# Shaping a minibinder against PagR

A cysteine sits beside a methionine on a helix of the transcriptional repressor PagR, a pair of sulfur-bearing side chains in a largely nonpolar patch. That patch is our target site, and our binder is a helical protein of 83 residues.

Target sequence: MLGGMKTNSTPCPPLVSIADMARMAKVLKLLAHPYRLKIVDILDREKAVPVHTLTQQLRQPQALVSNHLRKMLQAGLVARERRGKEVWYSVGDRRSLTILNCMRAKKGVA

Starting binder: SEALERGGTPEERPAARLARRIREKRNFRGFLRMSLGFLRGFIEEAEEEGDEEMAALYSEMYDRFAEKLEETLEELAELEADQ

The two are predicted to dock like this:
Amino acid sequence: MLGGMKTNSTPCPPLVSIADMARMAKVLKLLAHPYRLKIVDILDREKAVPVHTLTQQLRQPQALVSNHLRKMLQAGLVARERRGKEVWYSVGDRRSLTILNCMRAKKGVA
Amino acid sequence: SEALERGGTPEERPAARLARRIREKRNFRGFLRMSLGFLRGFIEEAEEEGDEEMAALYSEMYDRFAEKLEETLEELAELEADQ
């Protein structure tokens, strides 16, 4: 269902409804956590990973990482897919990438 | 503008490409303004709760989005001058 567009850039969708605004506020509040931003950063670079890759890169217990993933999944920020015996996570709502890119400020810009 | 900007679809004309870029930047401007409003509220809420760590995180995000808004406004002014 997500076919058709081959762009890797993340254009900002128009905010045309109260529901869209409420969703944006929820996404923004959820992503104001360092581990959640880092999760999106990892998924953006590696496209899809299992939970143990996230725990390794975050250097945090699996319980903590899984709890962040659960909240992000419930909000639609990440997607999951079973691949054999493991569950893999990837970026869901692409507004998370838009927010991440705002946080990736250019160094040295005066 | 010249043909050195070939980022559009194969048959998108230069004027249509410019209009699309302006619409996208205007949408992004709206996203940033709305986000800054939400973040100000989150900062106030965190301060009322005494949650200094979250207030600092929301404030850092606010500053990054405000910087991005200033950049976007400058880019829009340039694009709109080329219409």
């Amino acid at each position: 269902m997500l076919g058709g567009m081959k762009t890797n850039s993340t254009p900002c969708p128009p905010l045309v409804s109260i529901a869209d605004m409420a969703r944006m506020a929820k996404v923004l509040k959820l992503l104001a956590h360092p581990y959640r931003l880092k999760i999106v950063d990892i998924l953006d670079r590696e496209k899809a990973v299992p939970v143990h890759t996230l725990t390794q890169q975050l250097r945090q217990p699996q319980a903590l990482v899984s709890n962040h993933l659960r909240k992000m999944l419930q909000a639609g920020l990440v997607a999951r897919e079973r691949r054999g015996k493991e569950v893999w996570y990837s970026v869901g709502d692409r507004r998370s990438l838009t927010i991440l890119n705002c946080m990736r400020a250019k160094k040295g810009v005066a | 503008s010249e043909a050195l900007e070939r980022g559009g679809t194969p048959e998108e004309r230069p004027a249509a490409r410019l209009a699309r870029r302006i619409r996208e930047k205007r949408n992004f401007r709206g996203f940033l303004r709305m986000s800054l409003g939400f973040l100000r509220g989150f900062i106030e809420e965190a301060e009322e709760e005494g949650d200094e760590e979250m207030a600092a995180l929301y404030s850092e995000m606010y500053d990054r989005f405000a910087e991005k808004l200033e950049e976007t406004l400058e880019e829009l002014a340039e694009l709109e001058a080329d219409q």

Nothing here is measured in an experiment: structures and binding effects alike are computational predictions.

The binder's helix 2 lays F31, M34, F38 and F42 along the target helix that runs through M21, A25 and L28. Its helix 3 stretches from the target's A32 and H33 to that cysteine and methionine, C102 and M103. Every change is in the binder. We build each variant on the best design so far, the reference, and compare it with that design.

## M34->F/E67->L

We begin with M34->F/E67->L, which is predicted to be neutral. On helix 2, the binder's M34 rests against the target's M21; phenylalanine keeps that contact and also reaches the target's L15. Position 67, on helix 3, has no lasting contact with PagR as glutamate or leucine. The added nonpolar contact brings no clear gain in this pairing, so we keep neither change.

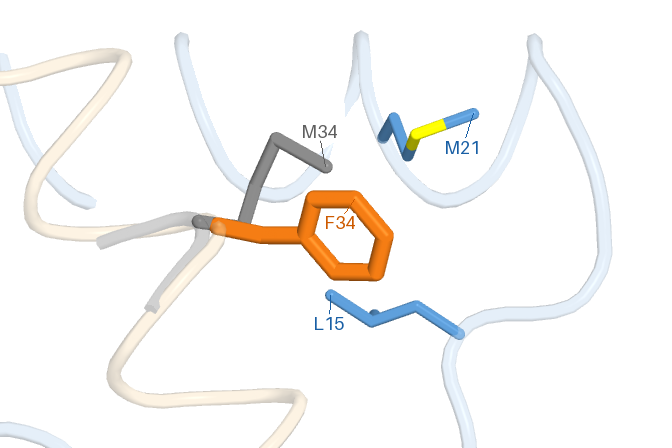
M34->F beside target L15 and M21, with the old side chain gray, the new one orange and the target's residues blue. The close-ups each come from a single predicted structure, whose polar contacts are dashed; the discussion ignores those that don't recur across predictions.

## F65->K

F65->K is predicted to be strongly deleterious. In the reference, this helix 3 ring nestles among the target's L28, I99 and C102. With lysine there, the binder cannot be placed reliably on the target. The likely cost is twofold: a broad hydrophobic face disappears, and a charge arrives among neighbours unable to compensate for it.

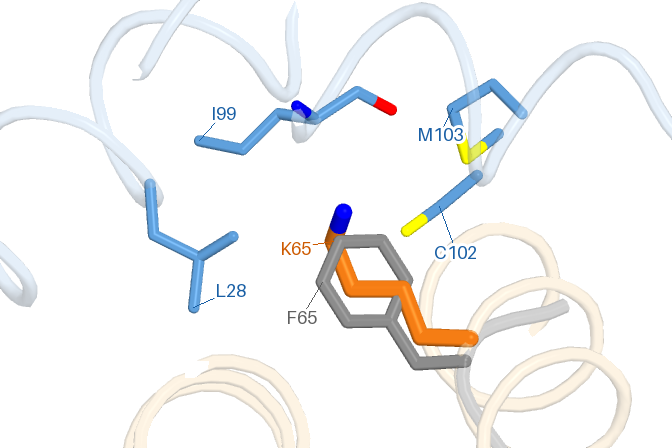
F65->K, laid onto the reference pose, with target L28, I99, C102 and M103.

## Y58->R

For Y58->R, the prediction is neutral. The tyrosine, on helix 3, leans on the target's K29 and A32. Arginine retains only A32, and the binder's F42 loses touch with the target's A25. Arginine's long aliphatic stem may stand in for part of the ring. The reference is unchanged.

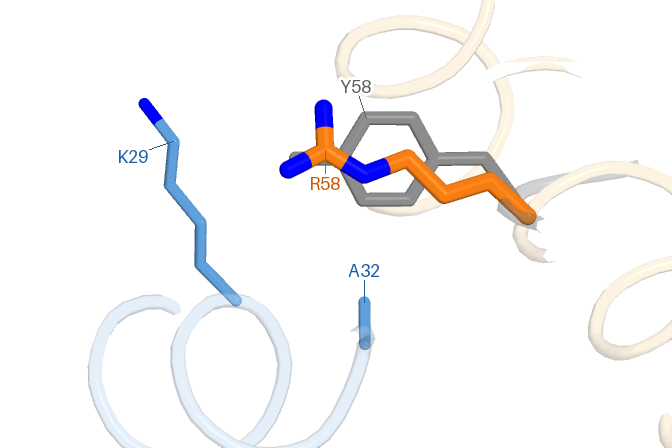
Y58->R beside target K29 and A32.

## M61->V

M61->V, also on helix 3, is predicted to be strongly deleterious. Both side chains meet the target's A32 and M103, while elsewhere the binder's F28 loses the target's T98. Those contacts hardly explain so large an effect. Perhaps valine, short, branched near the backbone and less comfortable in a helix, fills the space poorly compared with flexible methionine.

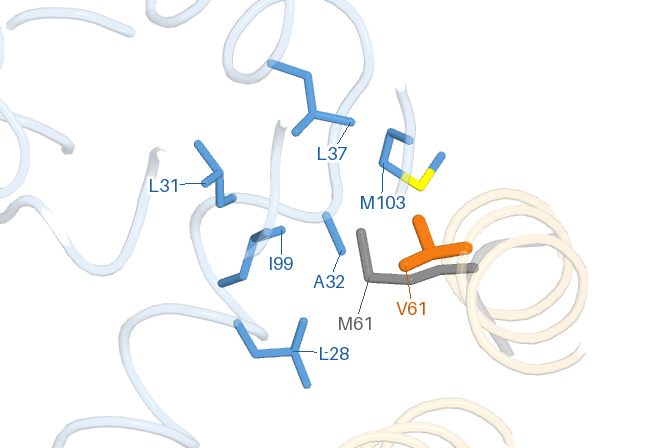
M61->V among target L28, L31, A32, L37, I99 and M103.

## G30->E/F65->H

Together, G30->E/F65->H are predicted to be strongly deleterious. The binder's G30, on helix 2, has no regular partner on PagR, whereas F65 engages the target's L28, I99 and C102. The variant yields no dependable bound arrangement. Histidine is smaller and more polar than phenylalanine, and the lysine result makes position 65 the natural suspect, though the glutamate may contribute.

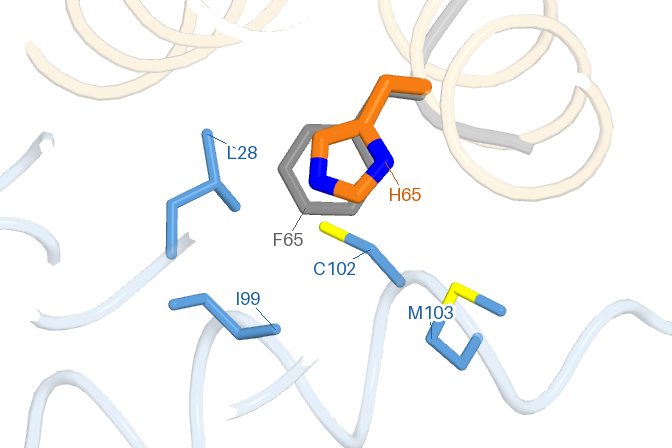
F65->H, superimposed on the reference pose, with target L28, I99, C102 and M103.

## M34->V/L57->F

Now take M34->V/L57->F, which is predicted to be beneficial. On helix 3, L57 reaches only the target's P34; phenylalanine spreads across the target's A32, H33, P34 and L37. On helix 2, valine at 34 trades the target's M21 for L15.

Elsewhere, the binder's E24 meets the target's P11, its N27 hydrogen-bonds to the backbone of the target's C12, and its F42 loses the target's A25. Aromatic rings sit well against proline, which makes F57 an attractive explanation, but the changes are not tested separately. Both go into the new reference.

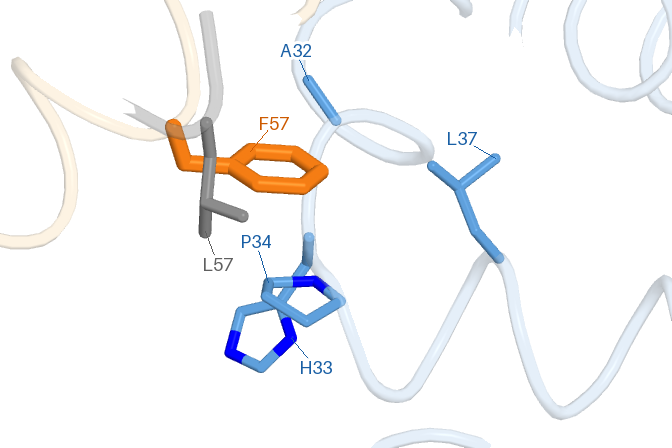
L57->F beside target A32, H33, P34 and L37.

## R21->Q/E71->Q

R21->Q/E71->Q comes out neutral in the prediction. Position 21, on helix 2, holds no persistent target contact either way, and position 71, on helix 3, only grazes the target's K106 before and after. The binder's E24 lets go of the target's P11. These peripheral charges seem to matter little, and the reference stands.

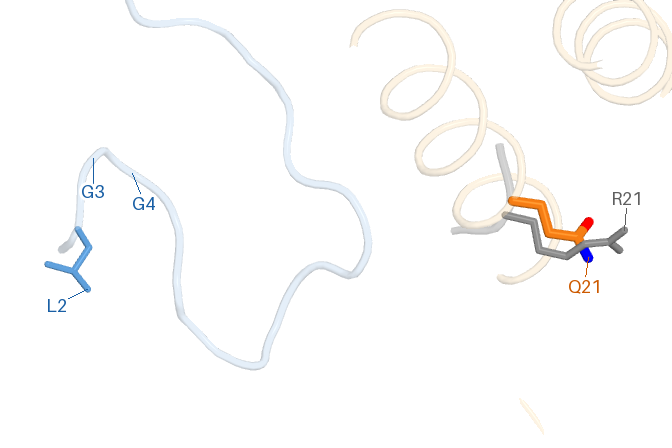
R21->Q with target L2, G3 and G4.

## F57->Y/F65->Y

Adding a hydroxyl to each ring, F57->Y/F65->Y, is predicted to be strongly deleterious. In the reference, F57 covers the patch around the target's P34, and F65 lies against the target's I99, C102 and M103. With tyrosines, the binder's placement becomes uncertain. Burying a hydroxyl without a hydrogen-bond partner is costly, and that may happen at either position or both.

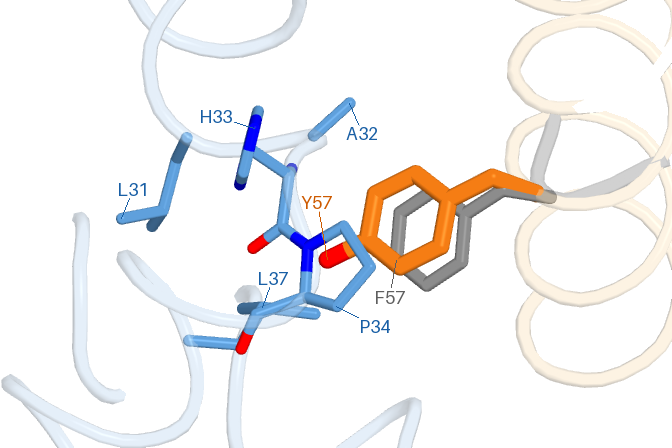
F57->Y, laid onto the reference pose, with target L31, A32, H33, P34 and L37.

## E45->D

E45->D is predicted to be neutral. The glutamate on helix 2 forms a salt bridge with the target's K29; aspartate, a carbon shorter, keeps the charge but makes no stable contact. This suggests that the bridge is worth little, as is common where water competes for charged groups. We stay with glutamate.

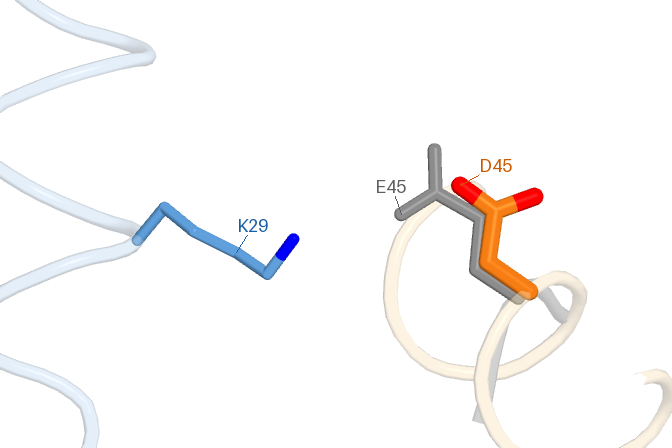
E45->D beside target K29.

## Y58->L/R64->Y

With Y58->L/R64->Y, the predicted effect is strongly deleterious. On the reference's helix 3, Y58 touches the target's A32, while R64 lies along the target's M103 and hydrogen-bonds to its backbone. No trustworthy complex emerges for the variant. A rigid tyrosine may be unable to reproduce arginine's bond, but the shorter side chain at 58 could also be responsible.

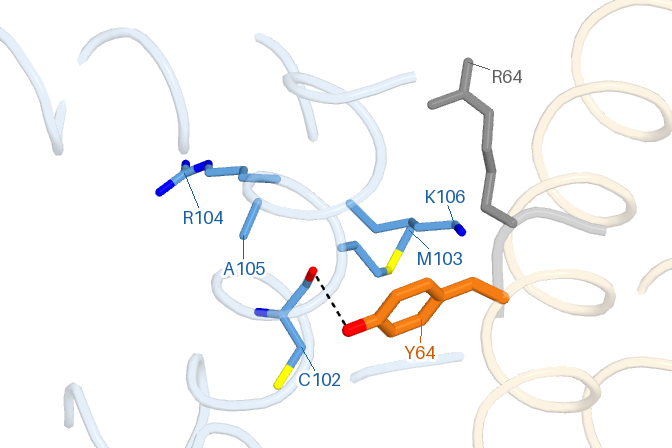
R64->Y with target C102, M103, R104, A105 and K106.

## V34->F/F38->L

V34->F/F38->L moves an aromatic ring one turn along helix 2 and is predicted to be beneficial. Beforehand, V34 touches the target's L15, and F38 covers the target's M21, M24 and A25. Afterwards, F34 spans that whole group, while L38 settles against the target's A25 and L28.

Recall that the earlier variant with phenylalanine at both 34 and 38 is neutral. A ring followed by a leucine may fit this methionine-rich surface better than neighbouring rings, although those variants differ elsewhere too. We carry both changes forward.

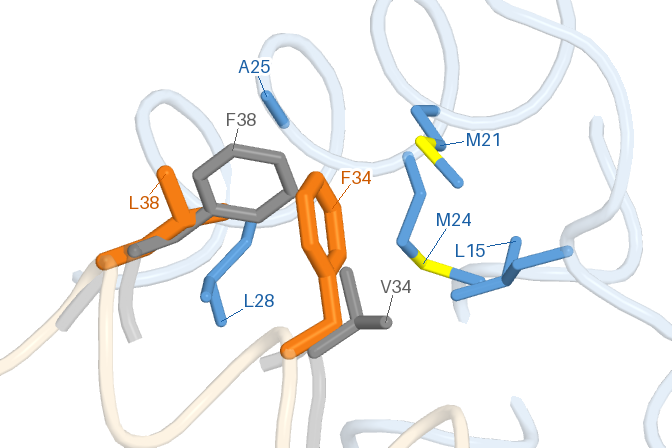
V34->F/F38->L against target L15, M21, M24, A25 and L28.

## Y58->R

On this reference, Y58->R is predicted to be beneficial. Like tyrosine, arginine contacts the target's A32, but it also hydrogen-bonds to that residue's backbone. The binder's M54 gains the target's P34, and its F65 gains the target's L28.

The same change is neutral in the starting design, where that hydrogen bond is absent. Plausibly, the intervening changes position arginine to reach the loop's carbonyl oxygen, so the value of a side chain depends on its surroundings. R58 joins the reference.

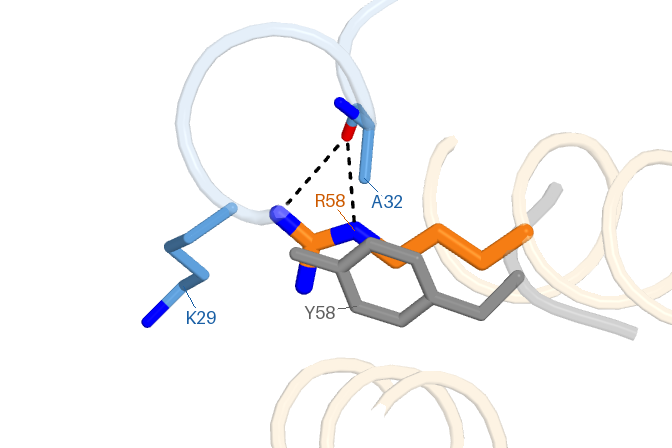
Y58->R with target K29 and A32.

## F57->V/R64->W

The prediction for F57->V/R64->W is strongly deleterious. Valine keeps the target's H33 and P34 but gives up A32 and L37. Tryptophan still lies against the target's M103, without the backbone hydrogen bond. The binder's E53 picks up the target's P34, but its N27 loses the target's C12 and P13, and its F31 loses the target's T98. Reduced nonpolar coverage and lost hydrogen bonds could each contribute.

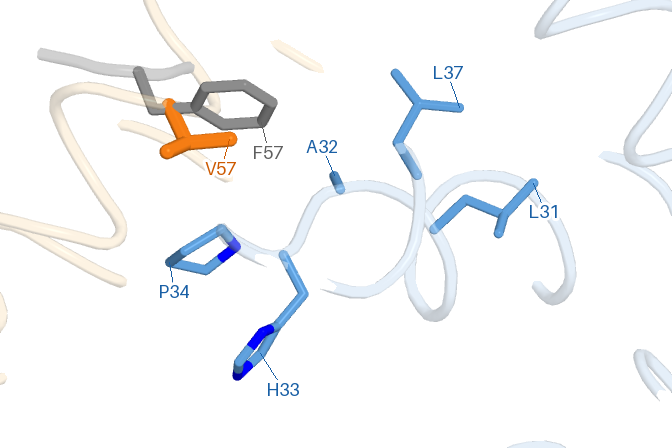
F57->V among target L31, A32, H33, P34 and L37.

## F28->S

F28->S, on helix 2, is predicted to be neutral. The phenylalanine touches the target's cysteines C12 and C102, whereas serine merely brushes C12. We can infer that even a large ring at the interface may add little. With no gain from serine, F28 stays.

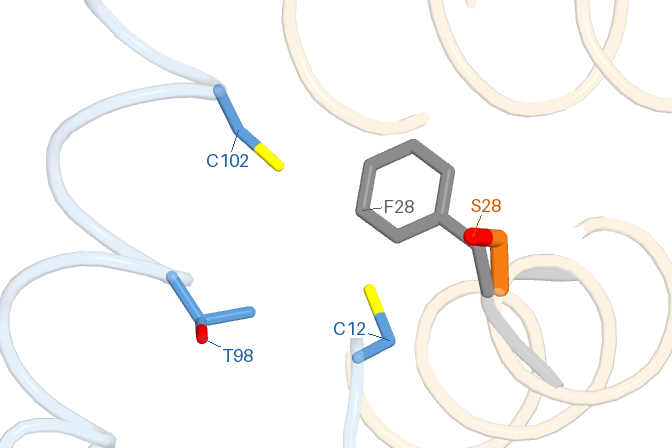
F28->S with target C12, T98 and C102.

## F31->Y/E71->R

A neutral result is predicted for F31->Y/E71->R. On helix 2, tyrosine keeps the ring's contacts with the target's C12, M24 and T98, but loses I99. Arginine at 71 removes the salt bridge that glutamate now makes with the target's K106, and the binder's F34 loses the target's A25. Position 31 apparently has room for a hydroxyl, but neither change is retained.

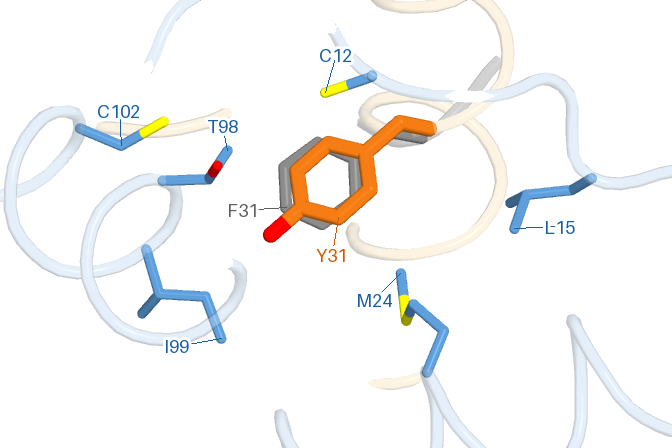
F31->Y among target C12, L15, M24, T98, I99 and C102.

## N27->M

N27->M is predicted to be neutral. The helix 2 asparagine hydrogen-bonds to the backbone of the target's C12 and rests against its P13 and P14; methionine keeps only P14. This loop may offer little binding energy, or methionine's nonpolar surface may offset the loss. We keep N27.

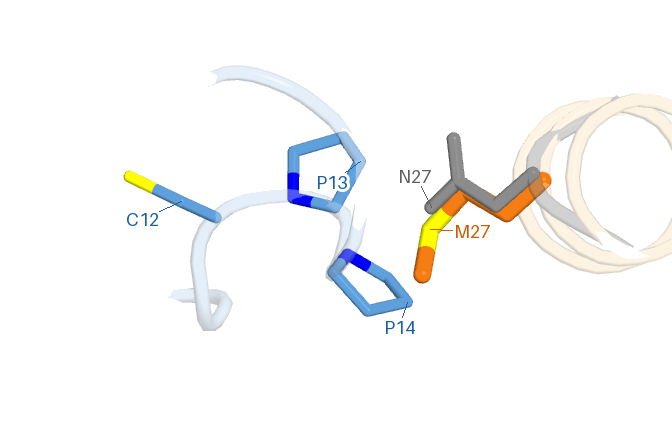
N27->M beside target C12, P13 and P14.

## R58->M/F65->Q

For R58->M/F65->Q, we get a strongly deleterious prediction, and the binding geometry is left unresolved. Methionine cannot supply arginine's hydrogen bond to the target's A32. Glutamine puts a polar amide where F65 meets the target's L28, I99, C102 and M103. The result fits the other replacements at 65, though both changes may hurt.

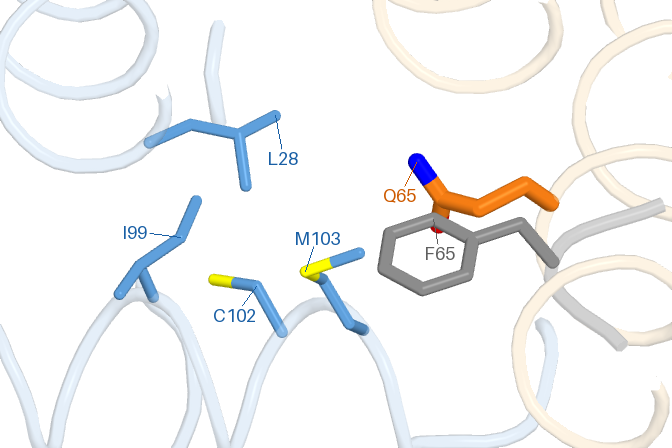
F65->Q, overlaid on the reference pose, with target L28, I99, C102 and M103.

## R58->T/M61->I

R58->T/M61->I is predicted to be strongly deleterious. Threonine scarcely reaches the target's A32 and loses the backbone hydrogen bond, while isoleucine keeps methionine's contacts with the target's A32 and M103. The binder's M54 and F65 lose the target's P34 and L28, respectively, undoing the gains that accompany R58. Isoleucine branches near the backbone as valine does, so a poor fit at 61 may add to the damage.

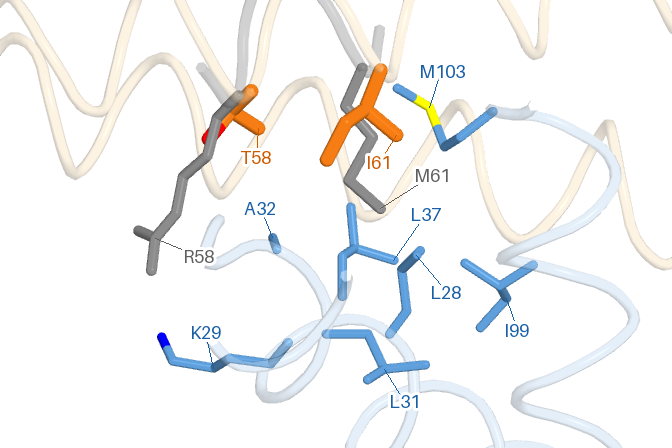
R58->T/M61->I with target L28, K29, L31, A32, L37, I99 and M103.

## F42->R/E45->A

On helix 2, F42->R/E45->A is predicted to be deleterious. F42 lies against the target's L28 and K29; arginine keeps only K29, and alanine at 45 removes the salt bridge to that lysine. The binder's N27 also loses the target's C12 and P13. Since E45->D drops the bridge without a clear penalty, suspicion falls on the lost ring or the new positive charge beside lysine, though this pair cannot settle it.

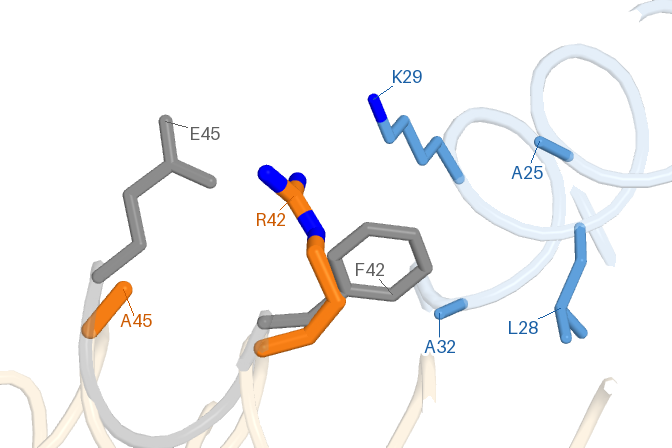
F42->R/E45->A with target A25, L28, K29 and A32.

## M34->F/F38->L/L57->F/Y58->R

The best design overall carries M34->F/F38->L/L57->F/Y58->R. Relative to the start, the combination is predicted to be strongly beneficial, and its interface is modelled with confidence.

Final binder: SEALERGGTPEERPAARLARRIREKRNFRGFLRFSLGLLRGFIEEAEEEGDEEMAAFRSEMYDRFAEKLEETLEELAELEADQ

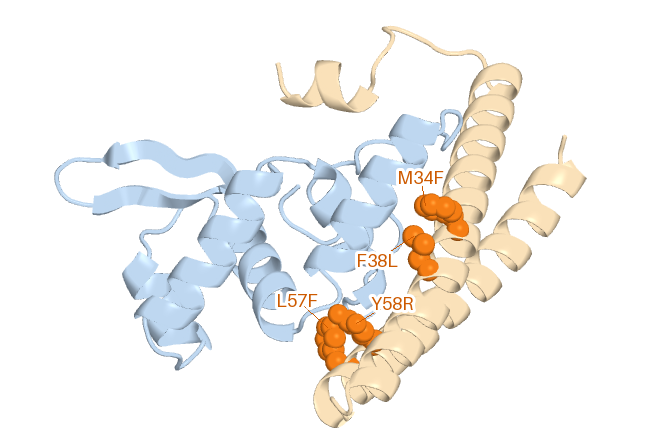
The whole final complex, with the target pale blue, the binder pale orange and side chains that differ from the start as orange spheres.

So what does PagR want from a binder? On helix 3, the predictions favor phenylalanine at 65, against the target's L28, I99, C102 and M103, and flexible methionine at 61, between the target's A32 and M103. Single changes support both. They also favor arginine at 58 when it can reach the backbone of the target's A32.

On the evidence of paired changes, they favor phenylalanine at 57, over the target's P34, and arginine at 64, bonded to the backbone of the target's M103. The same kind of evidence supports a hydrophobic ridge on helix 2, made of F34, L38 and F42, facing the target from L15 to K29.

Binder positions 21, 27, 28, 45 and 71 tolerate the replacements in the neutral variants, and 31 accepts tyrosine, so the outer salt bridges and the bond to the target's C12 appear optional. What the predictions warn against is polarity or charge at 65, side chains branched near the backbone at 61 and, more tentatively, a small residue at 57, an aromatic one at 64 or a positive charge at 42.